Mutations in a minibinder against trans-enoyl reductase FMN2

The target is trans-enoyl reductase FMN2 from Fusarium mangiferae.

Target sequence: MKAMVSNASGGYCLNSAMPQPSPMPGMMLVRVEAVALNPYDTKVIEYGIITPEPYVGGCDFAGVVVAAGPGVTRFQPGDPVLSMHTRGGFAEYALAFEDMSCHIPKGMSYNEACSLGLGIGISGLALFQQPGLNLPLQHGQDLSDMTGNGRSNGYTNGHTNGHTNGHSKGEEEQKDPVIVLVAGGASASGTMATQLLKLAGYNPIVTCSPANNSLCESFGASACFDYNSTTCGADIRLHTDNSLAYVVDCVTNVATMTMCYEAIGTQGGTYIALDATANTVKYTRRDVRADWVMANTLLGEPCKLDGVYGRSSAPEHREFASHFFRLAERWLAEGKIRNHPLEIRTGGLESVDAGLQDLRDGVIRGKKLVVPLHVGA

Starting binder sequence: DIFDLADFDLDEGISREEFKKLFKKFLEKQGEEFDERDFDQYTKDDKDILIILRLMIRNAKLR

The two are predicted to dock like this:
């Protein structure tokens, strides 16, 4: 089969003679219709992959199930599916885990669907699991936070007054939704995190450029702050009445992490990034727990990447992914999750490397790159 | 010996080597180990040094 295989120069090259994979237990073989391009796809090469073996890249894809492995019960041949993985998506055929896949809802294209899997996984992990924010997430129909009119609700002092997680559930009077800052709200991860927070009954606020305020608001942000403003962190602190306790950072650089640290209230809080963080910033506030997450741990197996990207086995992350992708599938079917704005790159698999170079060069603005594999996809 | 961060004058500027020494002492007071690879990665740009230093000074004044 045709696939894009990693090379020593930090890119991908077409190989037309890759063996087609066979589905293992809990996996499906997917005929790939479209792939999304993510910064992760180049970072794994830049981090120095522990194994010298060439690998097929791509972590974000959609297509049609062509074979179901042993134990797969949710999907059958012919089903349209979107999936996340840590590899294999830049190919004509890819393996997908049943428990990190969703059915594509009626009316969603493969181009739209392929953009969702990684964002669902990494944002879910960052928001609702350890070592992320570990925010409570209710599965099922009983959401105690009924503040769908969140614009009329005042912002209150946050989580710090209640060191009593869950103990307040017996009072039926709900306070305003807990505010969570999404730094980089106009990024693909940022729009996903915003939506997931809103759906889970939280109050997302974001940083973005002013040109993206309407975009972020359309995904559920209740307020937008200009990250170019020298007072951004102070403005957020004022807006949150010095009570901000939860931050997810979808940008992960010194300037953004510093702004997030200024925004967190004087009681302290938790800062979670989607990539390795600066210890030079981390240690400037002892009252802030700073950590970061990576989607690789959702597989539940040891992550054999070099340096700070190495992880021991996390079977609890695999269990989380299994439940969270089912919840996300329901939200997708109900039309409650929307894709980030797309830029479609024509030319098939061979266009992947050029698209990834454009991501690295910073020439892509406010859009997620998608590559359809077939004419008319 | 005494980078009292609350009294530091940002207008005097700081070299990367001066900031490295200051930051090592800051970590020592916190009981944290200095990681040269992390420091080098996140202080490549002089703007990042100034951003981090301003945050450290602000936090010292608030305490």
């Amino acid at each position: 089969m045709k696939a894009m295989v990693s090379n020593a120069s930090g890119g991908y090259c077409l190989n037309s003679a890759m063996p087609q994979p066979s589905p293992m237990p809990g996996m499906m073989l997917v005929r790939v219709e479209a792939v999304a391009l993510n910064p992760y796809d180049t970072k794994v090469i830049e981090y120095g992959i522990i194994t010298p073996e060439p690998y097929v890249g791509g972590c974000d894809f959609a297509g049609v199930v062509v074979a179901a492995g042993p134990g797969v019960t949710r999907f059958q041949p012919g089903d349209p599916v979107l999936s996340m993985h840590t590899r294999g998506g830049f190919a004509e055929y890819a393996l997908a885990f049943e428990d990190m896949s969703c059915h594509i809802p009626k009316g969603m294209s493969y181009n739209e669907a392929c953009s969702l899997g990684l964002g669902i996984g990494i944002s879910g992990l960052a928001l609702f699991q350890q070592p992320g924010l570990n925010l409570p997430l209710q599965h099922g129909q009983d959401l105690s936070d009924m503040t769908g009119n969140g614009r009329s609700n005042g912002y209150t002092n946050g989580h710090t007054n209640g060191h009593t997680n869950g103990h307040s559930k017996g009072e039926e009077e709900q306070k305003d939704p807990v505010i969570v800052l999404v730094a980089g709200g106009a990024s693909a991860s940022g729009t996903m995190a915003t939506q997931l927070l809103k759906l889970a009954g939280y109050n997302p606020i974001v940083t973005c450029s002013p040109a993206n305020n309407s975009l972020c608001e359309s995904f559920g942000a209740s307020a937008c702050f200009d990250y170019n403003s020298t007072t951004c962190g102070a403005d957020i602190r004022l807006h949150t009445d010095n009570s901000l306790a939860y931050v997810v950072d979808c940008v992960t650089n010194v300037a953004t992490m510093t702004m997030c640290y200024e925004a967190i209230g004087t009681q302290g809080g938790t800062y979670i990034a989607l990539d390795a963080t600066a210890n030079t910033v981390k240690y400037t506030r002892r009252d802030v727990r700073a950590d970061w997450v990576m989607a690789n741990t959702l597989l539940g197996e040891p992550c054999k990447l070099d340096g700070v990207y190495g992880r021991s086995s996390a079977p609890e992350h695999r269990e989380f992914a299994s439940h969270f992708f089912r919840l996300a599938e329901r939200w997708l079917a109900e039309g409650k999750i929307r894709n980030h704005p797309l830029e479609i790159r024509t030319g098939g698999l061979e266009s992947v490397d050029a698209g990834l170079q454009d991501l690295r060069d910073g020439v892509i603005r406010g859009k997620k790159l998608v590559v359809p594999l077939h004419v008319g996809a | 010996d005494i980078f009292d961060l609350a009294d530091f004058d940002l207008d005097e500027g700081i070299s990367r080597e001066e900031f490295k020494k200051l930051f090592k002492k800051f970590l020592e007071k916190q009981g944290e180990e200095f990681d040269e690879r992390d420091f080098d990665q996140y202080t490549k740009d002089d703007k990042d040094i100034l951003i981090i230093l301003r945050l450290m000074i602000r936090n010292a004044k608030l305490r």

All structures and binding outcomes here are computational predictions, with no experimental measurement behind them.

The first step makes I51→S in helix 3 of the binder, and the predicted effect is favorable for binding. I51 lies against target A255 and T258, whereas serine touches only T258. Elsewhere, binder D38 gains a hydrogen bond to target T280, and binder L55 reaches target E262. The smaller side chain may let the helix settle more closely. This variant becomes the parent, the best design so far, on which further mutations are made.

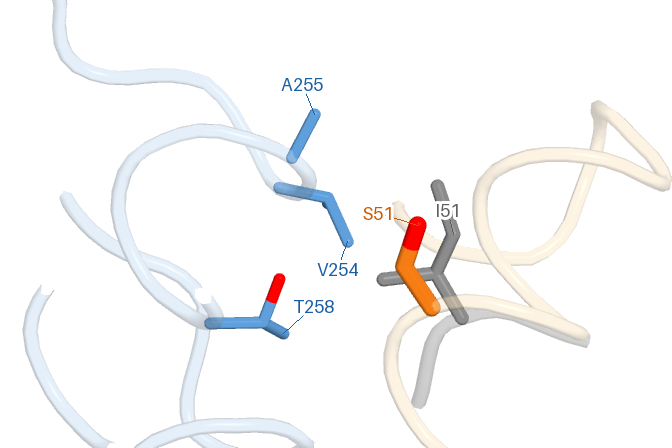
I51→S near target V254, A255 and T258, with the old side chain gray, the new one orange and the target residues blue. The close-ups each come from a single predicted structure, whose polar contacts are dashed; some don't hold up in repeat predictions, and the text doesn't count them.

F23→N with S51→M would, by prediction, make binding weaker. Binder position 23 still touches target T280, and methionine restores the contact with target A255. Although new hydrogen bonds form to the target backbone, both contacts gained with S51 disappear. Renewed bulk at 51 could be responsible, but so could the loss of an aromatic ring from helix 1. The parent is kept.

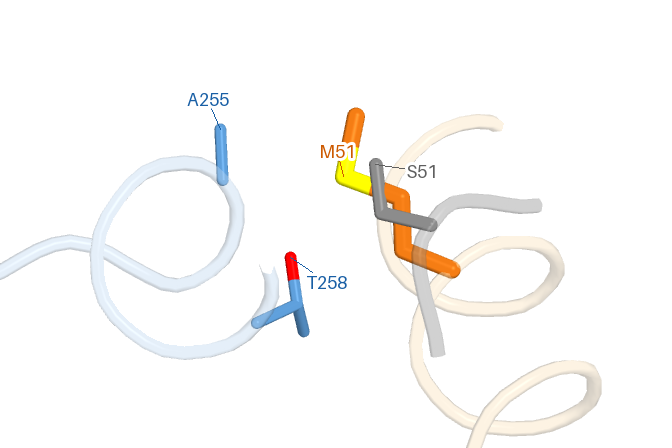
S51→M beside target A255 and T258.

The binder bearing F26→W, E32→F and F39→M is predicted to underperform the parent by a wide margin. In the parent, F26 meets target T284, E32 touches target Y283 and forms a salt bridge with target R286, and F39 grazes target T280. The variant cannot be placed reliably on the target, so its contacts cannot show which mutation is harmful. None is retained.

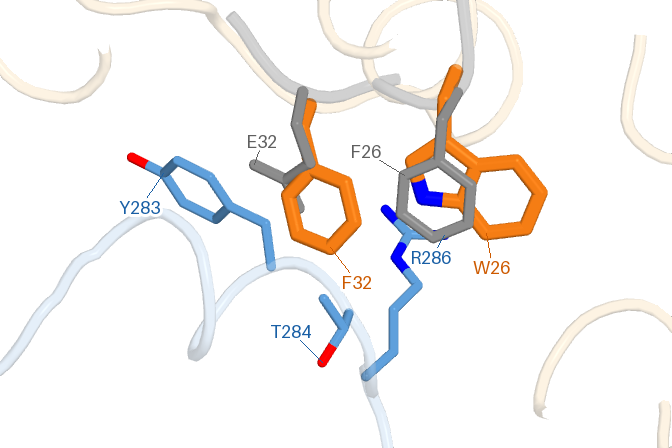
E32→F and F26→W with target Y283, T284 and R286.

In the variant with E32→S and Y42→D, modelled recognition of the target is improved over the parent. Y42, in helix 2, rests against target V254, T277 and A278. Aspartate keeps the A278 contact and hydrogen bonds to the backbone of target N279 and T280 and to the T280 side chain. These residues begin a target helix, where exposed backbone amides generally welcome a carboxylate. Binder S32 still touches target Y283 but gives up the salt bridge, while binder D38 rearranges its hydrogen bonds and binder Q30 gains one to the Y283 backbone. Helix capping by D42 is a plausible cause, though it is not tested alone. Both mutations enter the parent.

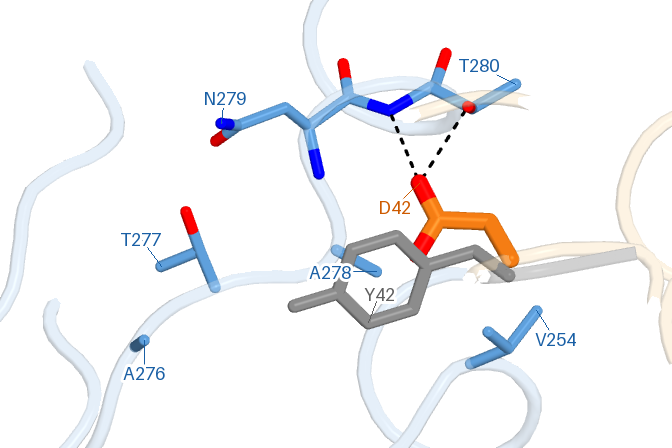
Y42→D among target V254, T277, A278, N279 and T280.

With R63→Q, predicted affinity for the target is maintained. Neither side chain makes a lasting target contact from the binder's C-terminus, which probably explains why removing the charge matters little. The parent keeps R63.

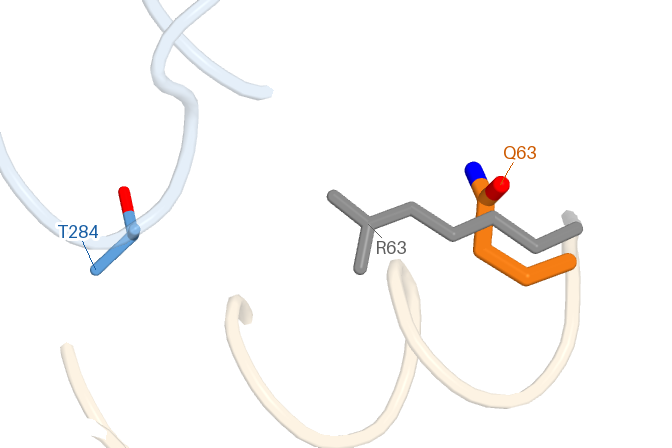
R63→Q shown with target T284.

Should M56→W be made, recognition of the target is expected to continue essentially unaltered. M56, in helix 3, touches target T284. Tryptophan keeps that contact, reaches target Y283 and hydrogen bonds to the backbone of target T280. However, binder F26 shifts from target T284 to Y283, and binder Q30 loses its hydrogen bonds to target Y283 and R286. Gains and losses appear to cancel, and M56 stays.

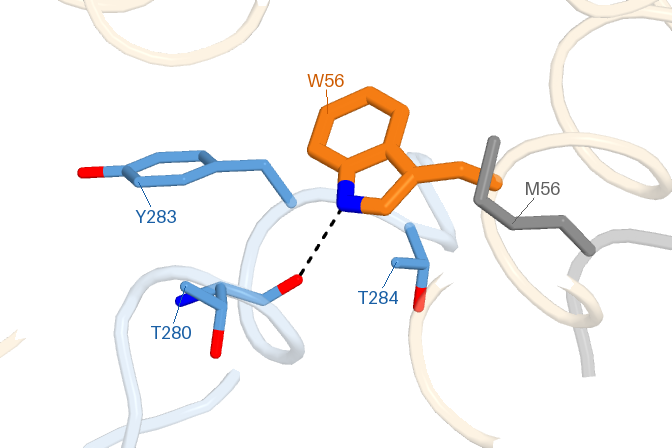
M56→W beside target T280, Y283 and T284.

The next step pairs I52→H with R63→M, and the computed effect is strongly unfavorable for binding. I52, in helix 3, sits against target V254 and V281, while binder R63 has no stable partner. No dependable bound arrangement emerges for the variant. Since position 63 tolerates glutamine, the likelier cause is a polar histidine ring facing two valines. Both mutations are discarded.

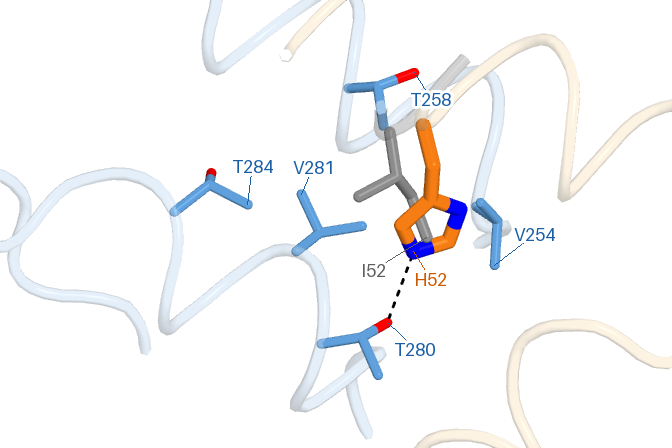
I52→H with target V254, T258, T280, V281 and T284.

Together, L10→P, N59→L and L62→E would make binding stronger, according to the prediction. In helix 3, L62 only brushes target R237 and T266, whereas glutamate forms a salt bridge with R237. Binder L59 replaces asparagine's hydrogen bond to the target T284 backbone with packing against that residue, and still touches target R285. Binder loop position 10 has no steady target contact in either form. Elsewhere, the binder F39 backbone gains a hydrogen bond to target T280, while binder S32 and M56 lose their contacts. The charge pair and the nonpolar packing may both help, but their shares cannot be separated. All three mutations are carried forward.

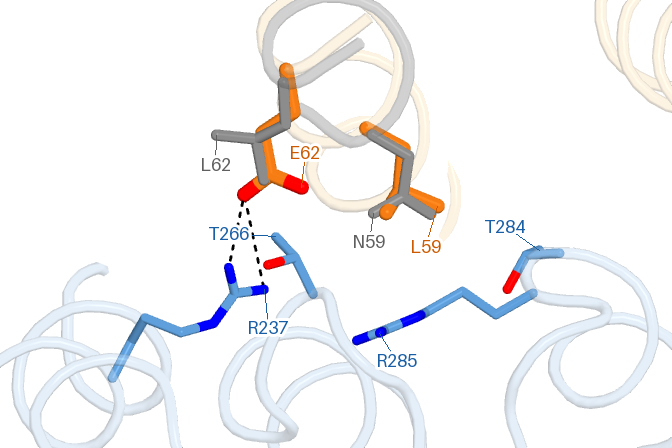
N59→L and L62→E near target R237, T266, T284 and R285.

The binder carrying F26→Y and I52→L underperforms the parent in predicted binding. At binder position 26, packing against target T284 gives way to a hydrogen bond with its backbone. Leucine at 52 loses target V254 and only skims target T258, T280, V281 and T284. Leucine is about as hydrophobic as isoleucine, so the looser fit suggests that shape matters, although this step alone cannot assign the loss. The parent is unchanged.

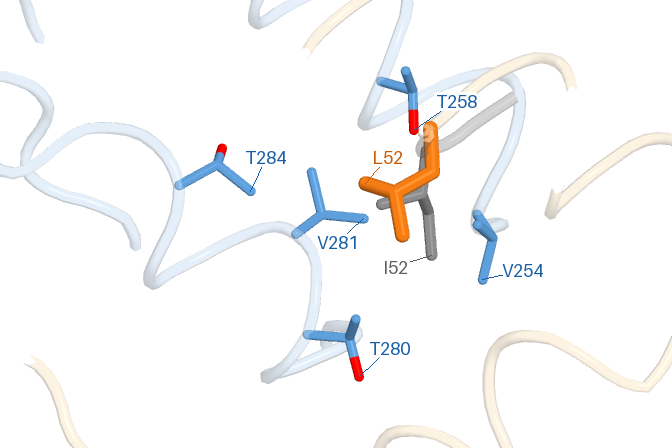
I52→L among target V254, T258, T280, V281 and T284.

In the T43→I variant, computed recognition of the target is about equal to that of the parent. This binder loop threonine makes no persistent target contact, and isoleucine reaches target T280. The added contact appears to be worth little, and the mutation is not adopted.

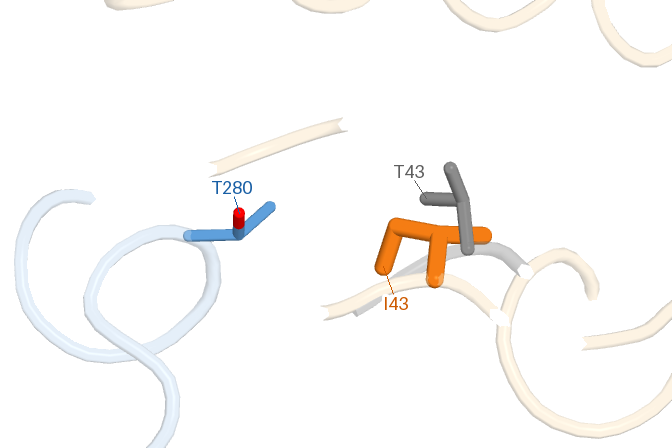
T43→I beside target T280.

After F3→L and F26→Y, modelled affinity for the target is maintained. Binder loop position 3 stays out of the interface, and Y26 both lies against target T284 and hydrogen bonds to its backbone. Tyrosine thus seems tolerated, which points to I52→L as the likelier source of the earlier loss. The parent retains both phenylalanines.

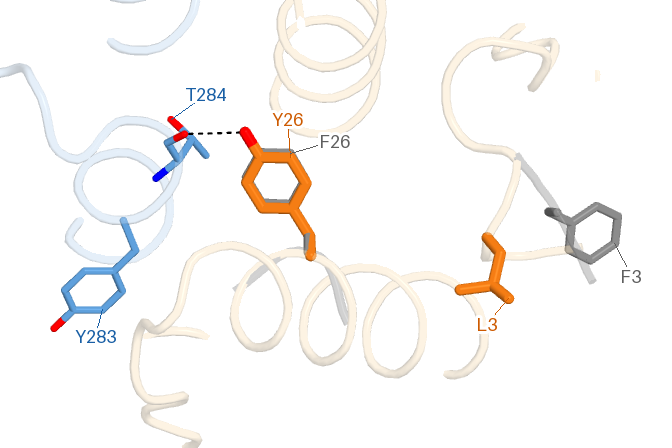
F26→Y and F3→L shown with target Y283 and T284.

Should F26→K, D42→N and R58→F be made, recognition of the target is predicted to deteriorate. Binder K26 still touches target T284. N42 keeps only the contact with target A278, losing the hydrogen bonds to target N279 and T280, although binder D38 forms new ones to T280. In helix 3, F58 lies against target R237 and E262 but cannot reproduce arginine's salt bridge with E262. Losing either the helix cap or the charge pair could explain the result, and lysine may also contribute. The parent stands.

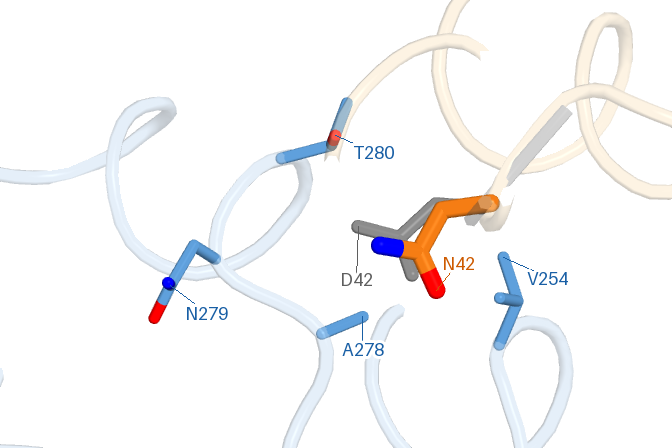
D42→N near target V254, A278, N279 and T280.

For F23→L with D48→E, the predicted effect is neutral for binding. Both mutations preserve the side chain's general character and its partner, target T280 for position 23 and target V254 for position 48. Binder Q30 moves its hydrogen bond from the backbone of target Y283 to that of T284, with no evident net benefit. Neither mutation is kept.

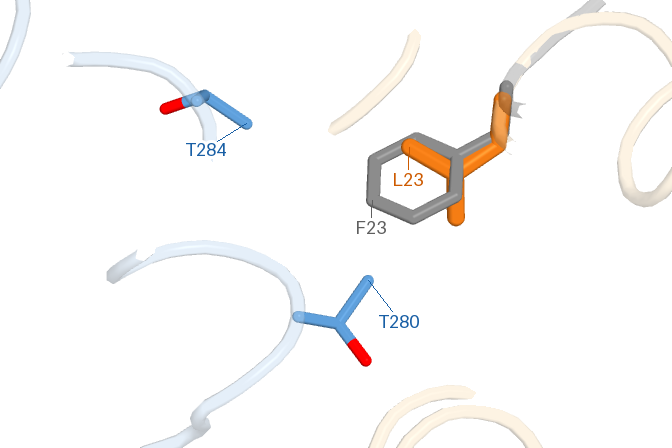
F23→L beside target T280 and T284.

Combining F3→L, K29→G and D35→N would leave predicted binding much the same. Binder positions 3 and 29 lack steady target contacts before and after. Binder loop residue N35 and nearby D38 both come to touch target Y283, but these additions seem to contribute little. The parent remains as it is.

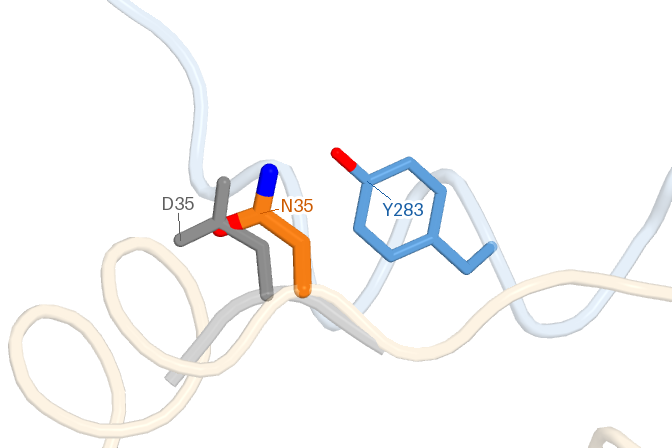
D35→N next to target Y283.

The binder bearing K21→G is predicted to perform like the parent. Neither residue engages the target from this site in helix 1. Glycine often destabilizes helices, but no such cost shows in the outcome, and K21 is retained.

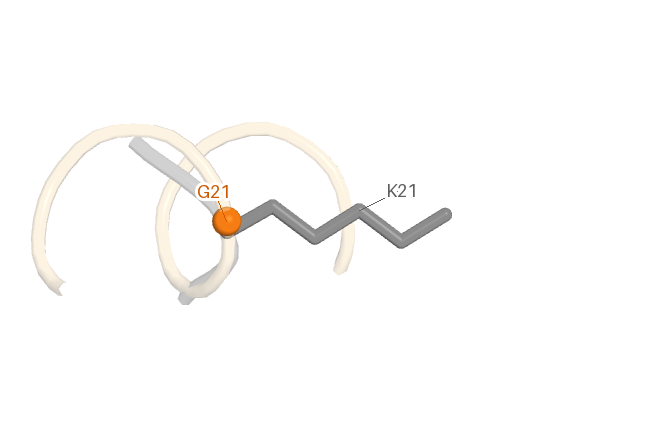
K21→G, with no target residue close enough to be drawn.

The best design overall carries L10→P, E32→S, Y42→D, I51→S, N59→L and L62→E. Its predicted binding is far better than that of the starting binder, and its interface is modelled with confidence.

Final binder sequence: DIFDLADFDPDEGISREEFKKLFKKFLEKQGSEFDERDFDQDTKDDKDILSILRLMIRLAKER

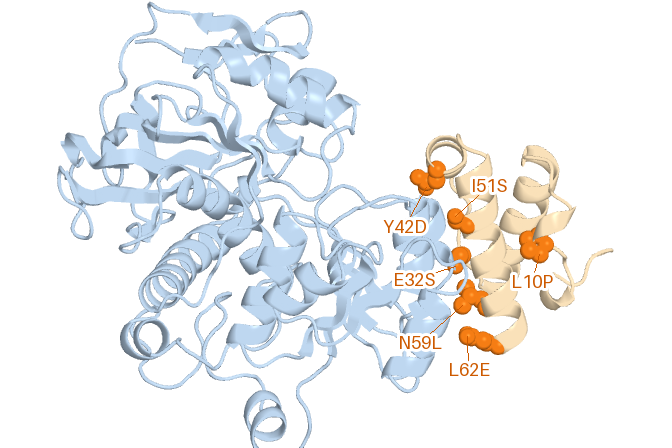
The whole final complex, with the target pale blue, the binder pale orange and the side chains that differ from the start as orange spheres.

The predictions favor a binder whose helix 3 has a closely fitted nonpolar center with complementary charges beside it. Binder I52 meets target V254 and V281, binder L55 spans target T258, Y261, E262 and T284, and binder L59 covers target T284 and R285. Binder R58 and E62 pair with target E262 and R237, respectively. A small serine suits position 51, opposite target T258, and is the only improvement traced to a single mutation.

In helix 2, the predictions favor hydrogen bonding to the start of the target helix at N279 and T280, supplied by binder D42, D38 and the F39 backbone. Helix 1 adds hydrophobic side chains at 23, 26 and 27 against target T280, T284 and Y283, with binder Q30 bonding to target Y283 and R286. Leucine at 23 and tyrosine at 26 appear acceptable.

The changes to avoid, each inferred from combined mutations, are histidine or leucine at 52, removal of the charges at 42 and 58, renewed bulk at 51 alongside a polar residue at 23, and large aromatics at 26 and 32 together with methionine at 39. Extra contacts from binder positions 35, 43 and 56 bring no predicted gain.